# Binding the helix and loop surface of a TetR-type protein

The site on this HTH TetR-type domain-containing protein posed a problem of mixed chemistry. Nonpolar side chains lay among basic residues and exposed backbone groups, so a binder had to cover greasy surface while accommodating polar atoms that would otherwise bond to water. All structures and outcomes described here were computed, and none was measured.

Target sequence: MALTIMSGYGLLKHNQASASVNAMNVVNDSPRRKELTRVAAQLFVQEGFDRTTVRMLAQEMGIKSGSLFHHFRDKQEILCAVIEEGTQNALVIANDALVQCEDTPEARLHAMARAHLETLLTDRNAHVVALYEWRRLDEASREHLIHLRDAYEALWQGVIADALEVGLIRGDKALVSRFVLGALNWTVRWYDPAGPRSPEELARELIAMMTARGH

Starting minibinder: GIEELYEEYEEIFDKFENGEFPNQEDLEEYIEELLEDLEEFVEENGLDEDDIKIFENVIELFEKAMETGENIEWGDFLDELEEFLEKLMKKFEQ

Backbone model:
Amino acid sequence: MALTIMSGYGLLKHNQASASVNAMNVVNDSPRRKELTRVAAQLFVQEGFDRTTVRMLAQEMGIKSGSLFHHFRDKQEILCAVIEEGTQNALVIANDALVQCEDTPEARLHAMARAHLETLLTDRNAHVVALYEWRRLDEASREHLIHLRDAYEALWQGVIADALEVGLIRGDKALVSRFVLGALNWTVRWYDPAGPRSPEELARELIAMMTARGH
Amino acid sequence: GIEELYEEYEEIFDKFENGEFPNQEDLEEYIEELLEDLEEFVEENGLDEDDIKIFENVIELFEKAMETGENIEWGDFLDELEEFLEKLMKKFEQ
Repeated sequence: MALTIMSGYGLLKHNQASASVNAMNVVNDSPRRKELTRVAAQLFVQEGFDRTTVRMLAQEMGIKSGSLFHHFRDKQEILCAVIEEGTQNALVIANDALVQCEDTPEARLHAMARAHLETLLTDRNAHVVALYEWRRLDEASREHLIHLRDAYEALWQGVIADALEVGLIRGDKALVSRFVLGALNWTVRWYDPAGPRSPEELARELIAMMTARGH
Repeated sequence: GIEELYEEYEEIFDKFENGEFPNQEDLEEYIEELLEDLEEFVEENGLDEDDIKIFENVIELFEKAMETGENIEWGDFLDELEEFLEKLMKKFEQ
């Protein structure tokens, strides 16, 4: 009988030193880490954060489940990475659209709405996760990412403020911003990419409703 | 039985992936309970030399993970433990 083996394991000696858990074993954006982040974003959209497991991610990647911990501490770090990527990409796309459009409040309003919908509705799973799973982030991750979220919101508030100033739209800046973002974000629940409208056309129709007289 | 050991493992894995262990000592306590139950299983069922060697390797990986506290080492330990439990499941499946 192998009692010596089991006793020699040291189950009785236990916890010798309190070792701090190393929060980051992954150095940066390795190709494997980037691929894991992309697949995770897809699963988070399809199943939601709570229902997505490391095993599901590992299965999709064709790797062992424990191998994921070579790249991420836990599921929270994965969510943080997805949201960071999604928000950074949304900022880049929005800024590019605003730089390339005509320098008028109306053109910027259209460009921002189009950029938002294109990011949200065309294979940009990370942006969808950034919008709908933010509340799942722990406090440390929210503190890490809040400047990106604030930067994106500031772009919208600037575009709305300019449109209000010239009378293109009416209302209170904060309420208008909330209604516009709410309407745009809700399209993820009903928009059909195979349907008759592109994200650009949908953005155009929303802006037309906001700027129409007599509503 | 072995099915109950696998369920204990799954509970540990689920907690680990969700960051639900408040500290390493808490994680170690859960794993030590599982390893004690696994030790009893090994003793009761008289596993062959290959299985005992694998179990010894699982214990060595646990000790390394405790010493370093690094997620790479915990990931390696969890993988080896899971493979061992799956092997035992196939051997003793009812």

In the starting model, binder helix 1 laid F13, F16 and E17 against target F69, with F13 and E17 also reaching target V54. From helix 4, binder N71, D76 and D79 made hydrogen bonds, while E82 and E83 formed salt bridges with target R55 and K64, respectively. Helix 2 touched target L3 and M6.

A script chose the changes, all in the binder. Each design was built from the best one so far, the incumbent, and compared with it.

## Helix 4 and its neighbors

With E43G/D79P, predicted binding was reduced. Binder E43, in helix 2, had rested on target L3, and glycine kept no steady contact. In helix 4, D79 had hydrogen-bonded to the backbone of target G66 and S67. Proline still lay against that stretch but lacked those bonds, and the binder shifted, rearranging the contacts of helix 1. The lost carboxylate was a plausible cause, although both new residues also tend to destabilize helices, and their effects could not be separated.

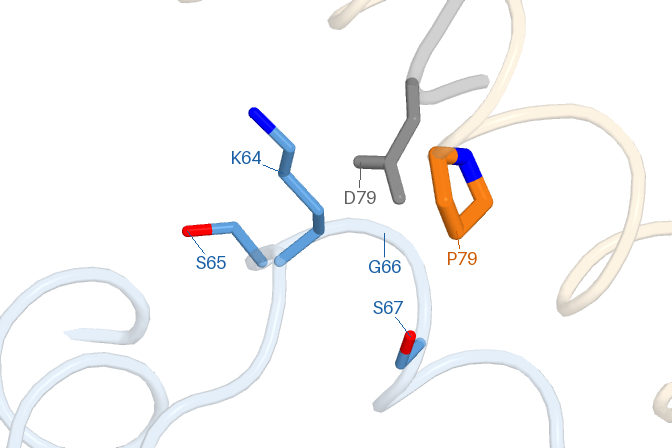
D79P beside target K64, S65, G66 and S67, with the old side chain in gray, the new one in orange and target residues in blue. Dashes in these pictures mark polar contacts in a single prediction; the text follows the consensus of the predictions, so the two can differ.

The design carrying Y9R/L78F underperformed in silico. Binder Y9, in helix 1, had only grazed target R55, and arginine placed a second positive charge near it. In helix 4, L78 had leaned on target F69, whereas phenylalanine found no lasting partner. The binder moved, and its F13 and E17 lost some packing. Charge repulsion, a poorly fitting ring or both may have been responsible.

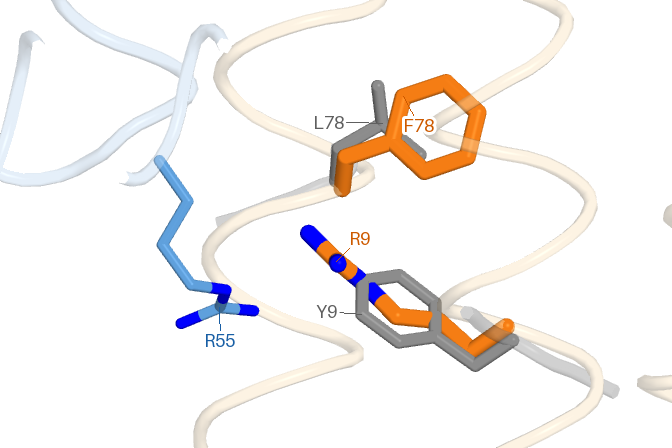
Y9R/L78F with target R55, the old binder overlaid on the new pose.

N71P was expected to hurt badly. Binder N71, at the start of helix 4, had touched target F69 and hydrogen-bonded to the backbone of target R73. With proline, the complex could not be modelled with confidence. Proline cannot donate a hydrogen bond and restricts the backbone, either of which might have mattered in this particular binder, but there were no dependable new contacts to inspect.

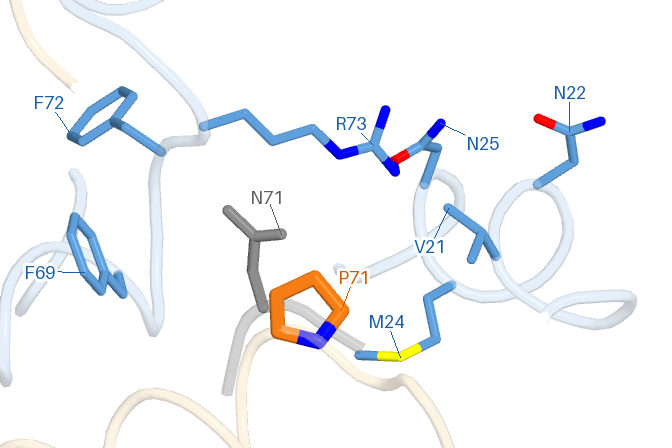
N71P with nearby target residues, including F69, F72 and R73.

## Helix 1 and the surrounding surface

Predicted binding was sharply reduced by E17I. Binder E17, near the end of helix 1, had fitted against target T53, V54 and F69. It had also hydrogen-bonded to the backbone of V54 and, through its own backbone, to that of target K75. Isoleucine gave no reliable pose. Its side chain branches close to the backbone and may have been awkward in this space.

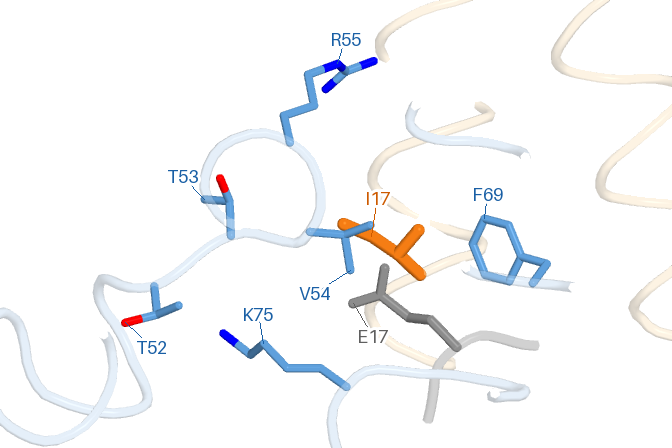
E17I among target T53, V54, F69 and K75.

E17L/L78I also produced a much weaker predicted binder. Both original binder residues had touched target F69, from helices 1 and 4, and no trustworthy arrangement emerged once they were replaced. Leucine branches farther out than isoleucine, so bulk at position 17 was a possible common factor. The accompanying change at 78 left that inference uncertain.

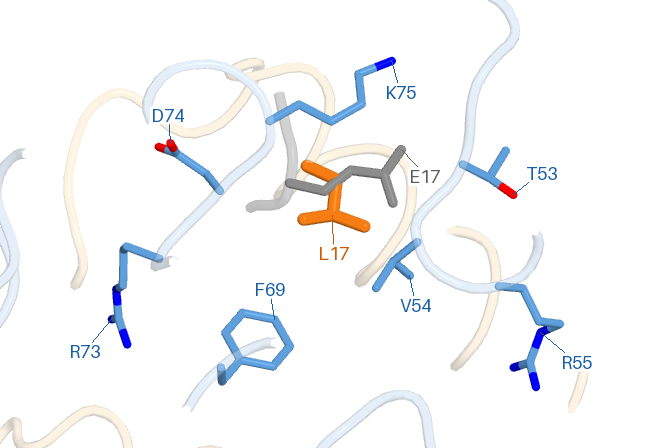
E17L with target T53, V54, F69 and K75 nearby.

L35A, in helix 2, was expected to hurt. The leucine had made no consistent target contact, while alanine touched target M6 in a shifted pose. Binder F13, meanwhile, lost its contact with target V54. Leucine may have helped hold the binder's helices in position, and gaining a contact at the changed residue did not guarantee a better interface overall.

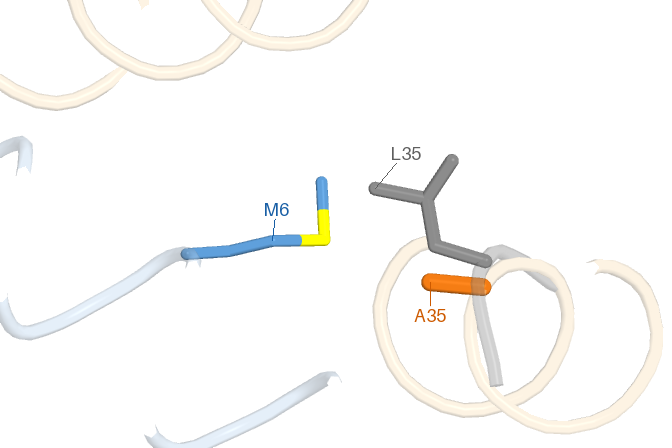
L35A and target M6, with the old binder superimposed on the new pose.

The E17M design underperformed by a wide margin in silico. In place of the glutamate's contacts around target V54 and F69, there was again no credible pose. Methionine is flexible and unbranched, so branching alone could not explain the results at binder position 17. Sizeable nonpolar side chains appeared ill suited to a spot bordered by polar target backbone.

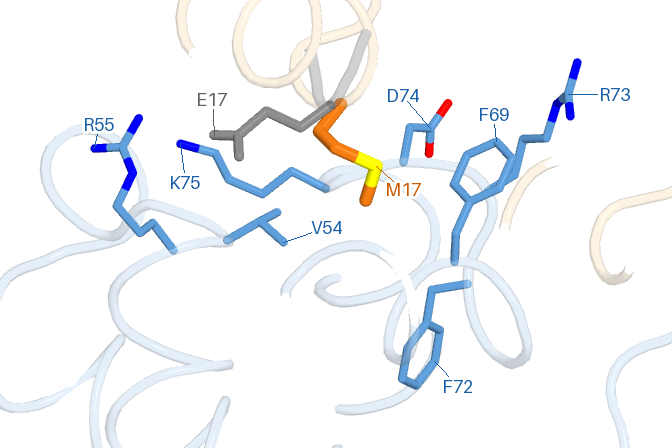
E17M near target V54, R55, F69 and K75.

Q24K reduced predicted binding. Neither glutamine nor lysine at this helix 2 position held a steady contact with the target. Elsewhere, binder E17 stopped touching target T53, but the contacts offered no clear explanation for the outcome.

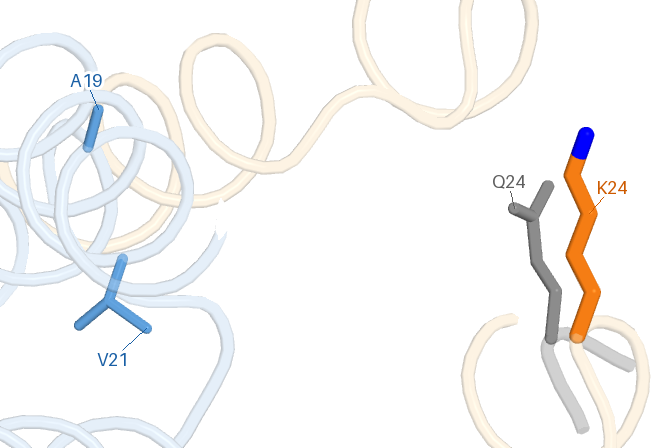
Q24K with target A19 and V21.

G75H was expected to make a far weaker binder. Binder G75, in helix 4, had lain just within reach of target G66 and F69, and histidine left the placement of the binder unresolved. Glycine probably allowed a close approach that an imidazole ring obstructed. A residue with little contact can still matter for the room it leaves.

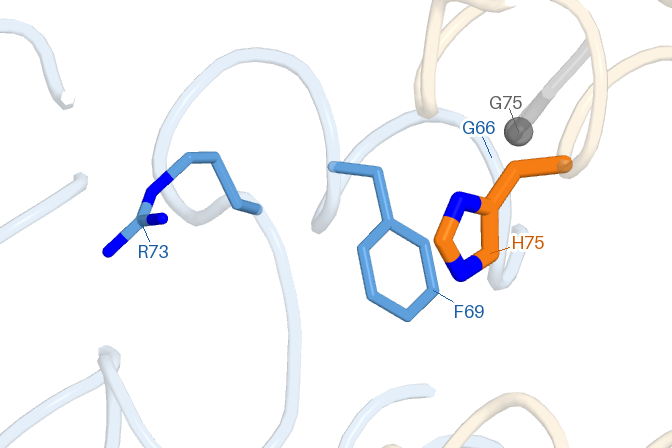
G75H facing target G66, F69 and R73.

With E17A, predicted binding was improved, and this design became the incumbent. In an adjusted pose, alanine retained the packing against target V54 and F69 and the backbone hydrogen bond with target K75. It gave up the contact with target T53 and the hydrogen bond to V54, so neither was essential. Taken with the isoleucine, leucine and methionine designs, this suggested that the position favored a small side chain. A methyl group could touch the nonpolar surface without crowding it or paying to strip water from a charge.

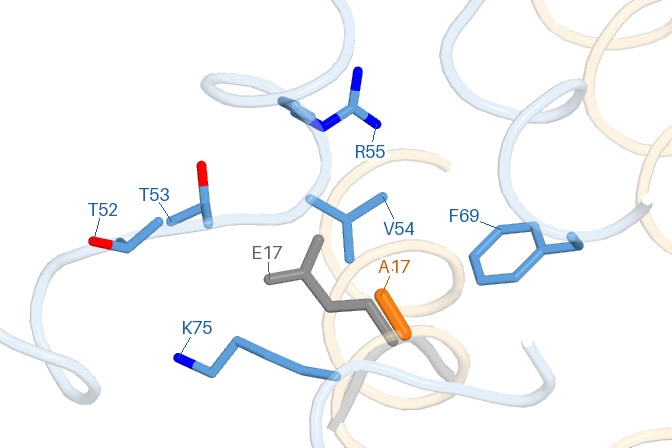
E17A among target T53, V54, F69 and K75.

## The F69 and H70 region and binder helix 3

Added to the E17A incumbent, D76Y underperformed in silico. Binder D76, in helix 4, had hydrogen-bonded to target H70. Tyrosine lay against the histidine without that bond, and the pose moved. A short polar partner seemed to suit H70 better than an aromatic ring did.

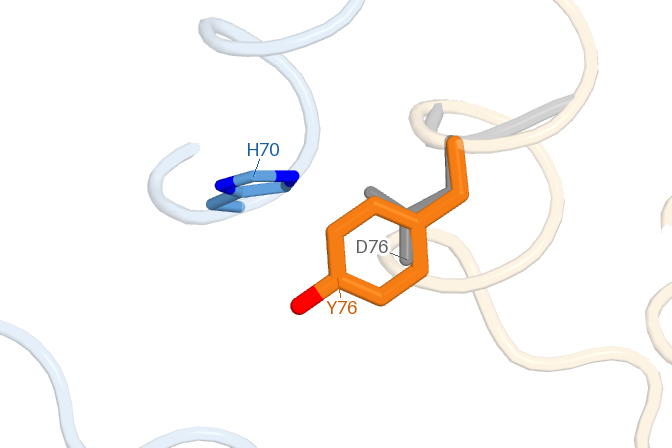
D76Y at target H70, with the old binder overlaid on the new pose.

E67A left predicted binding essentially unchanged. This helix 3 position had no regular target contact as either glutamate or alanine, consistent with a side chain outside the interface. The change was not retained.

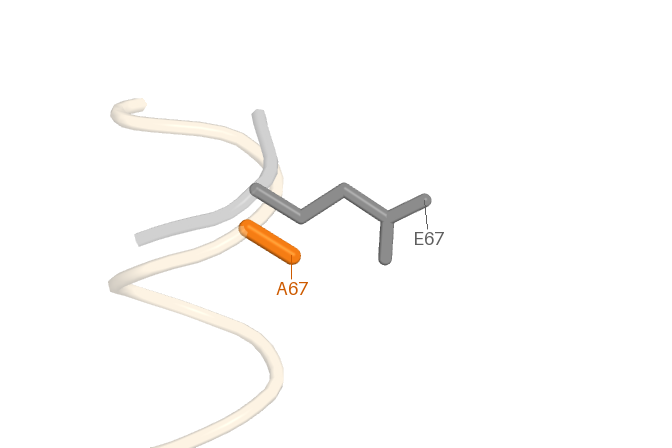
E67A, with no target residue near enough to be shown.

For F16V/N71F, a weaker binder was expected. Valine in helix 1 still touched target F69, though it had less surface to offer than phenylalanine. At binder position 71, the new ring preserved packing with target F69 and R73 but lost the asparagine's hydrogen bonds to the backbone of target F72 and R73. The binder shifted, and its A17 lost contact with F69. Poorer coverage of that ring or the missing bonds could have accounted for the result.

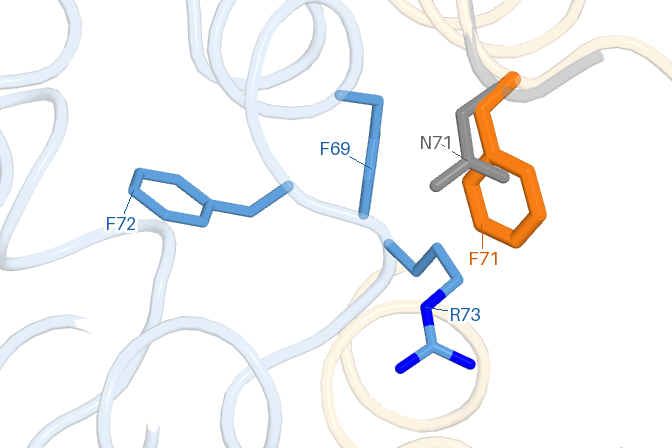
N71F beside target F69, F72 and R73.

F13W greatly reduced predicted binding. Binder F13, in helix 1, had nestled among target V54, R55, S65 and F69. Tryptophan lost V54 and reached target G66 instead as the binder was displaced. The larger indole probably exceeded the space available, even though the side chain remained aromatic.

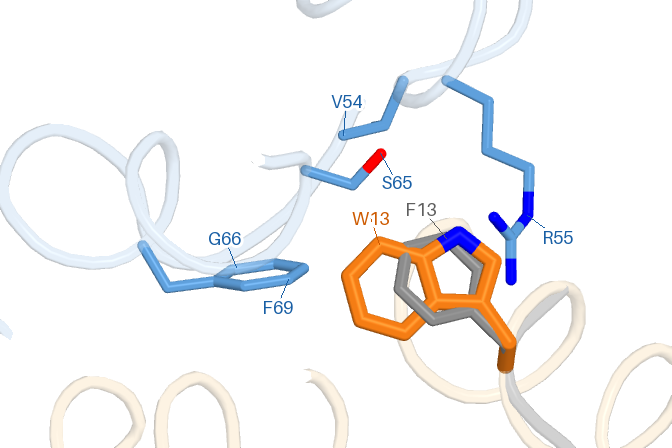
F13W with target V54, R55, S65, G66 and F69, the old binder superimposed on the new pose.

The M66F/I72G design outperformed the incumbent in silico and replaced it, with E17A retained. In helix 3, binder M66 had lacked a steady partner, whereas phenylalanine rested on target K13, whose long aliphatic stem can pack against a ring. Binder I72 had lain against target H70, and glycine instead made backbone hydrogen bonds with target F69 and H70. Removing the side chain may have let the chains approach more closely.

In the new pose, binder E39 gained contacts with target A2 and M6, and binder F62 with target Y9. Binder F13 lost target V54, and binder L78 lost target F69. Because the changes came together, neither could be credited alone.

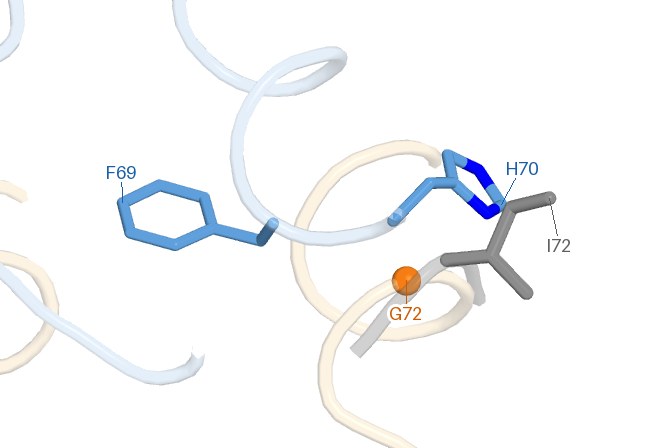
I72G next to target F69 and H70, with the old binder overlaid on the new pose.

## The edge near target K13 and Y9

Predicted binding was about the same after E29M/N71P, and the incumbent stayed. Binder E29, in helix 2, had only brushed target K13, and methionine made no persistent contact. P71 packed against target F69 and R73 without the asparagine's hydrogen bond. The pose shifted, separating binder E39 from target A2 and binder F62 from target Y9.

N71P alone had been very damaging in the starting design. The intervening changes, perhaps through the backbone bonds of neighboring G72, may have made the asparagine dispensable, although a contribution from E29M could not be excluded.

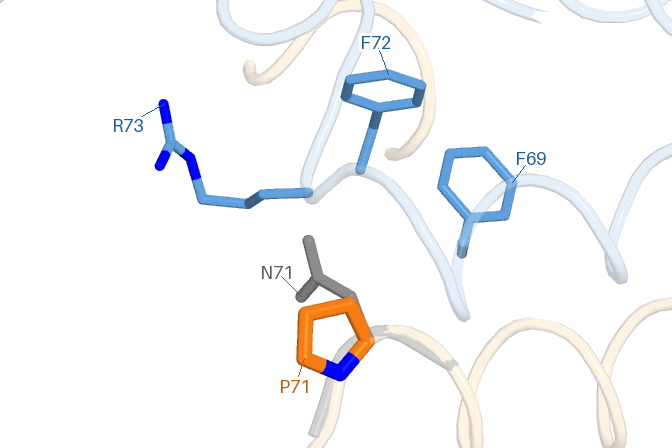
N71P with target F69, F72 and R73, the old binder superimposed on the new pose.

E28D was expected neither to help nor to hurt. Both acids at this helix 2 position made only glancing contact with target K13, so shortening the side chain while preserving its charge apparently mattered little. The glutamate was kept.

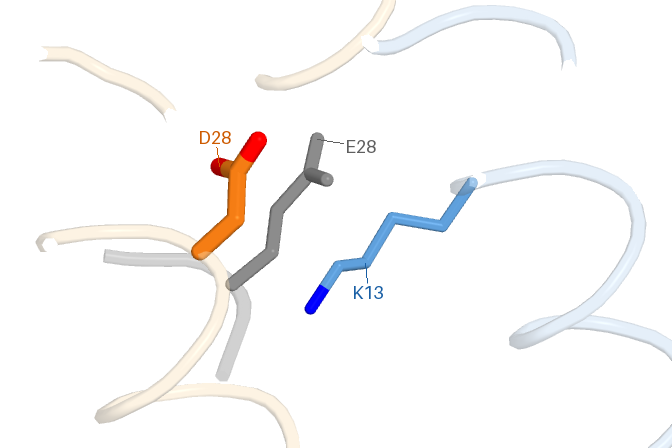
E28D near target K13.

I59V performed much like the incumbent in silico and was not adopted. Binder I59, in helix 3, had touched target I5 and Y9, while the shorter valine held neither steadily. Binder E39 also lost target A2. These peripheral contacts seemed to contribute little.

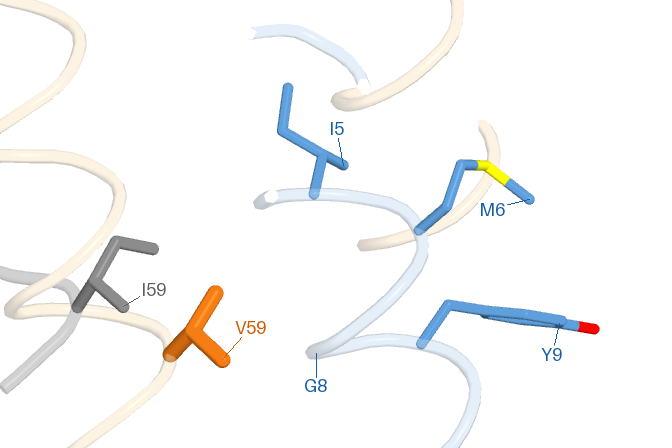
I59V with target I5, M6, G8 and Y9.

## What the target wants from a binder

The best design overall carried E17A/M66F/I72G. Its interface was modelled with confidence, and its predicted binding was greatly improved over the start.

Final sequence: GIEELYEEYEEIFDKFANGEFPNQEDLEEYIEELLEDLEEFVEENGLDEDDIKIFENVIELFEKAFETGENGEWGDFLDELEEFLEKLMKKFEQ

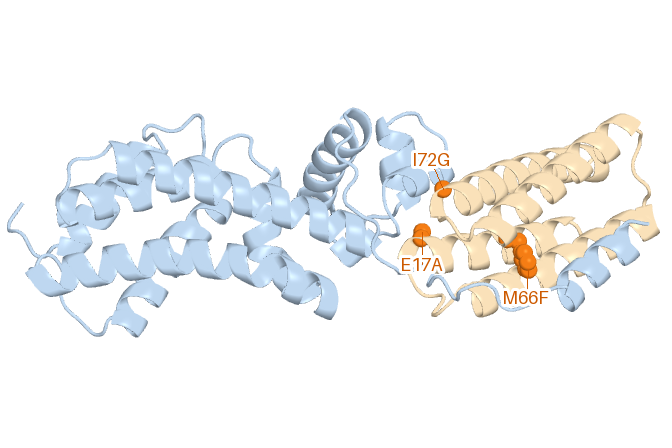
The whole final complex, with the target in pale blue, the binder in pale orange and side chains that differ from the start as orange spheres.

The predictions favored a close fit around target F69, with phenylalanine at binder position 13, alanine at 17 and glycine at 75. Binder F16 also covered this ring, though it was never changed alone. Glycine at 72, bonding through its backbone, and phenylalanine at 66, against target K13, were favored as a pair.

Around this center, the models favored binder D76 for target H70 and, less certainly, D79 for the backbone of target G66 and S67. Binder E82 and E83 supplied untested salt bridges to target R55 and K64. Leucine was preferred to alanine at binder position 35, while the value of N71 appeared to depend on its surroundings.

The clearest changes to avoid, according to the predictions, were bulky nonpolar residues at binder position 17, tryptophan at 13 and histidine at 75. Tyrosine at 76 was also disfavored, and positive charge near target R55 remained suspect.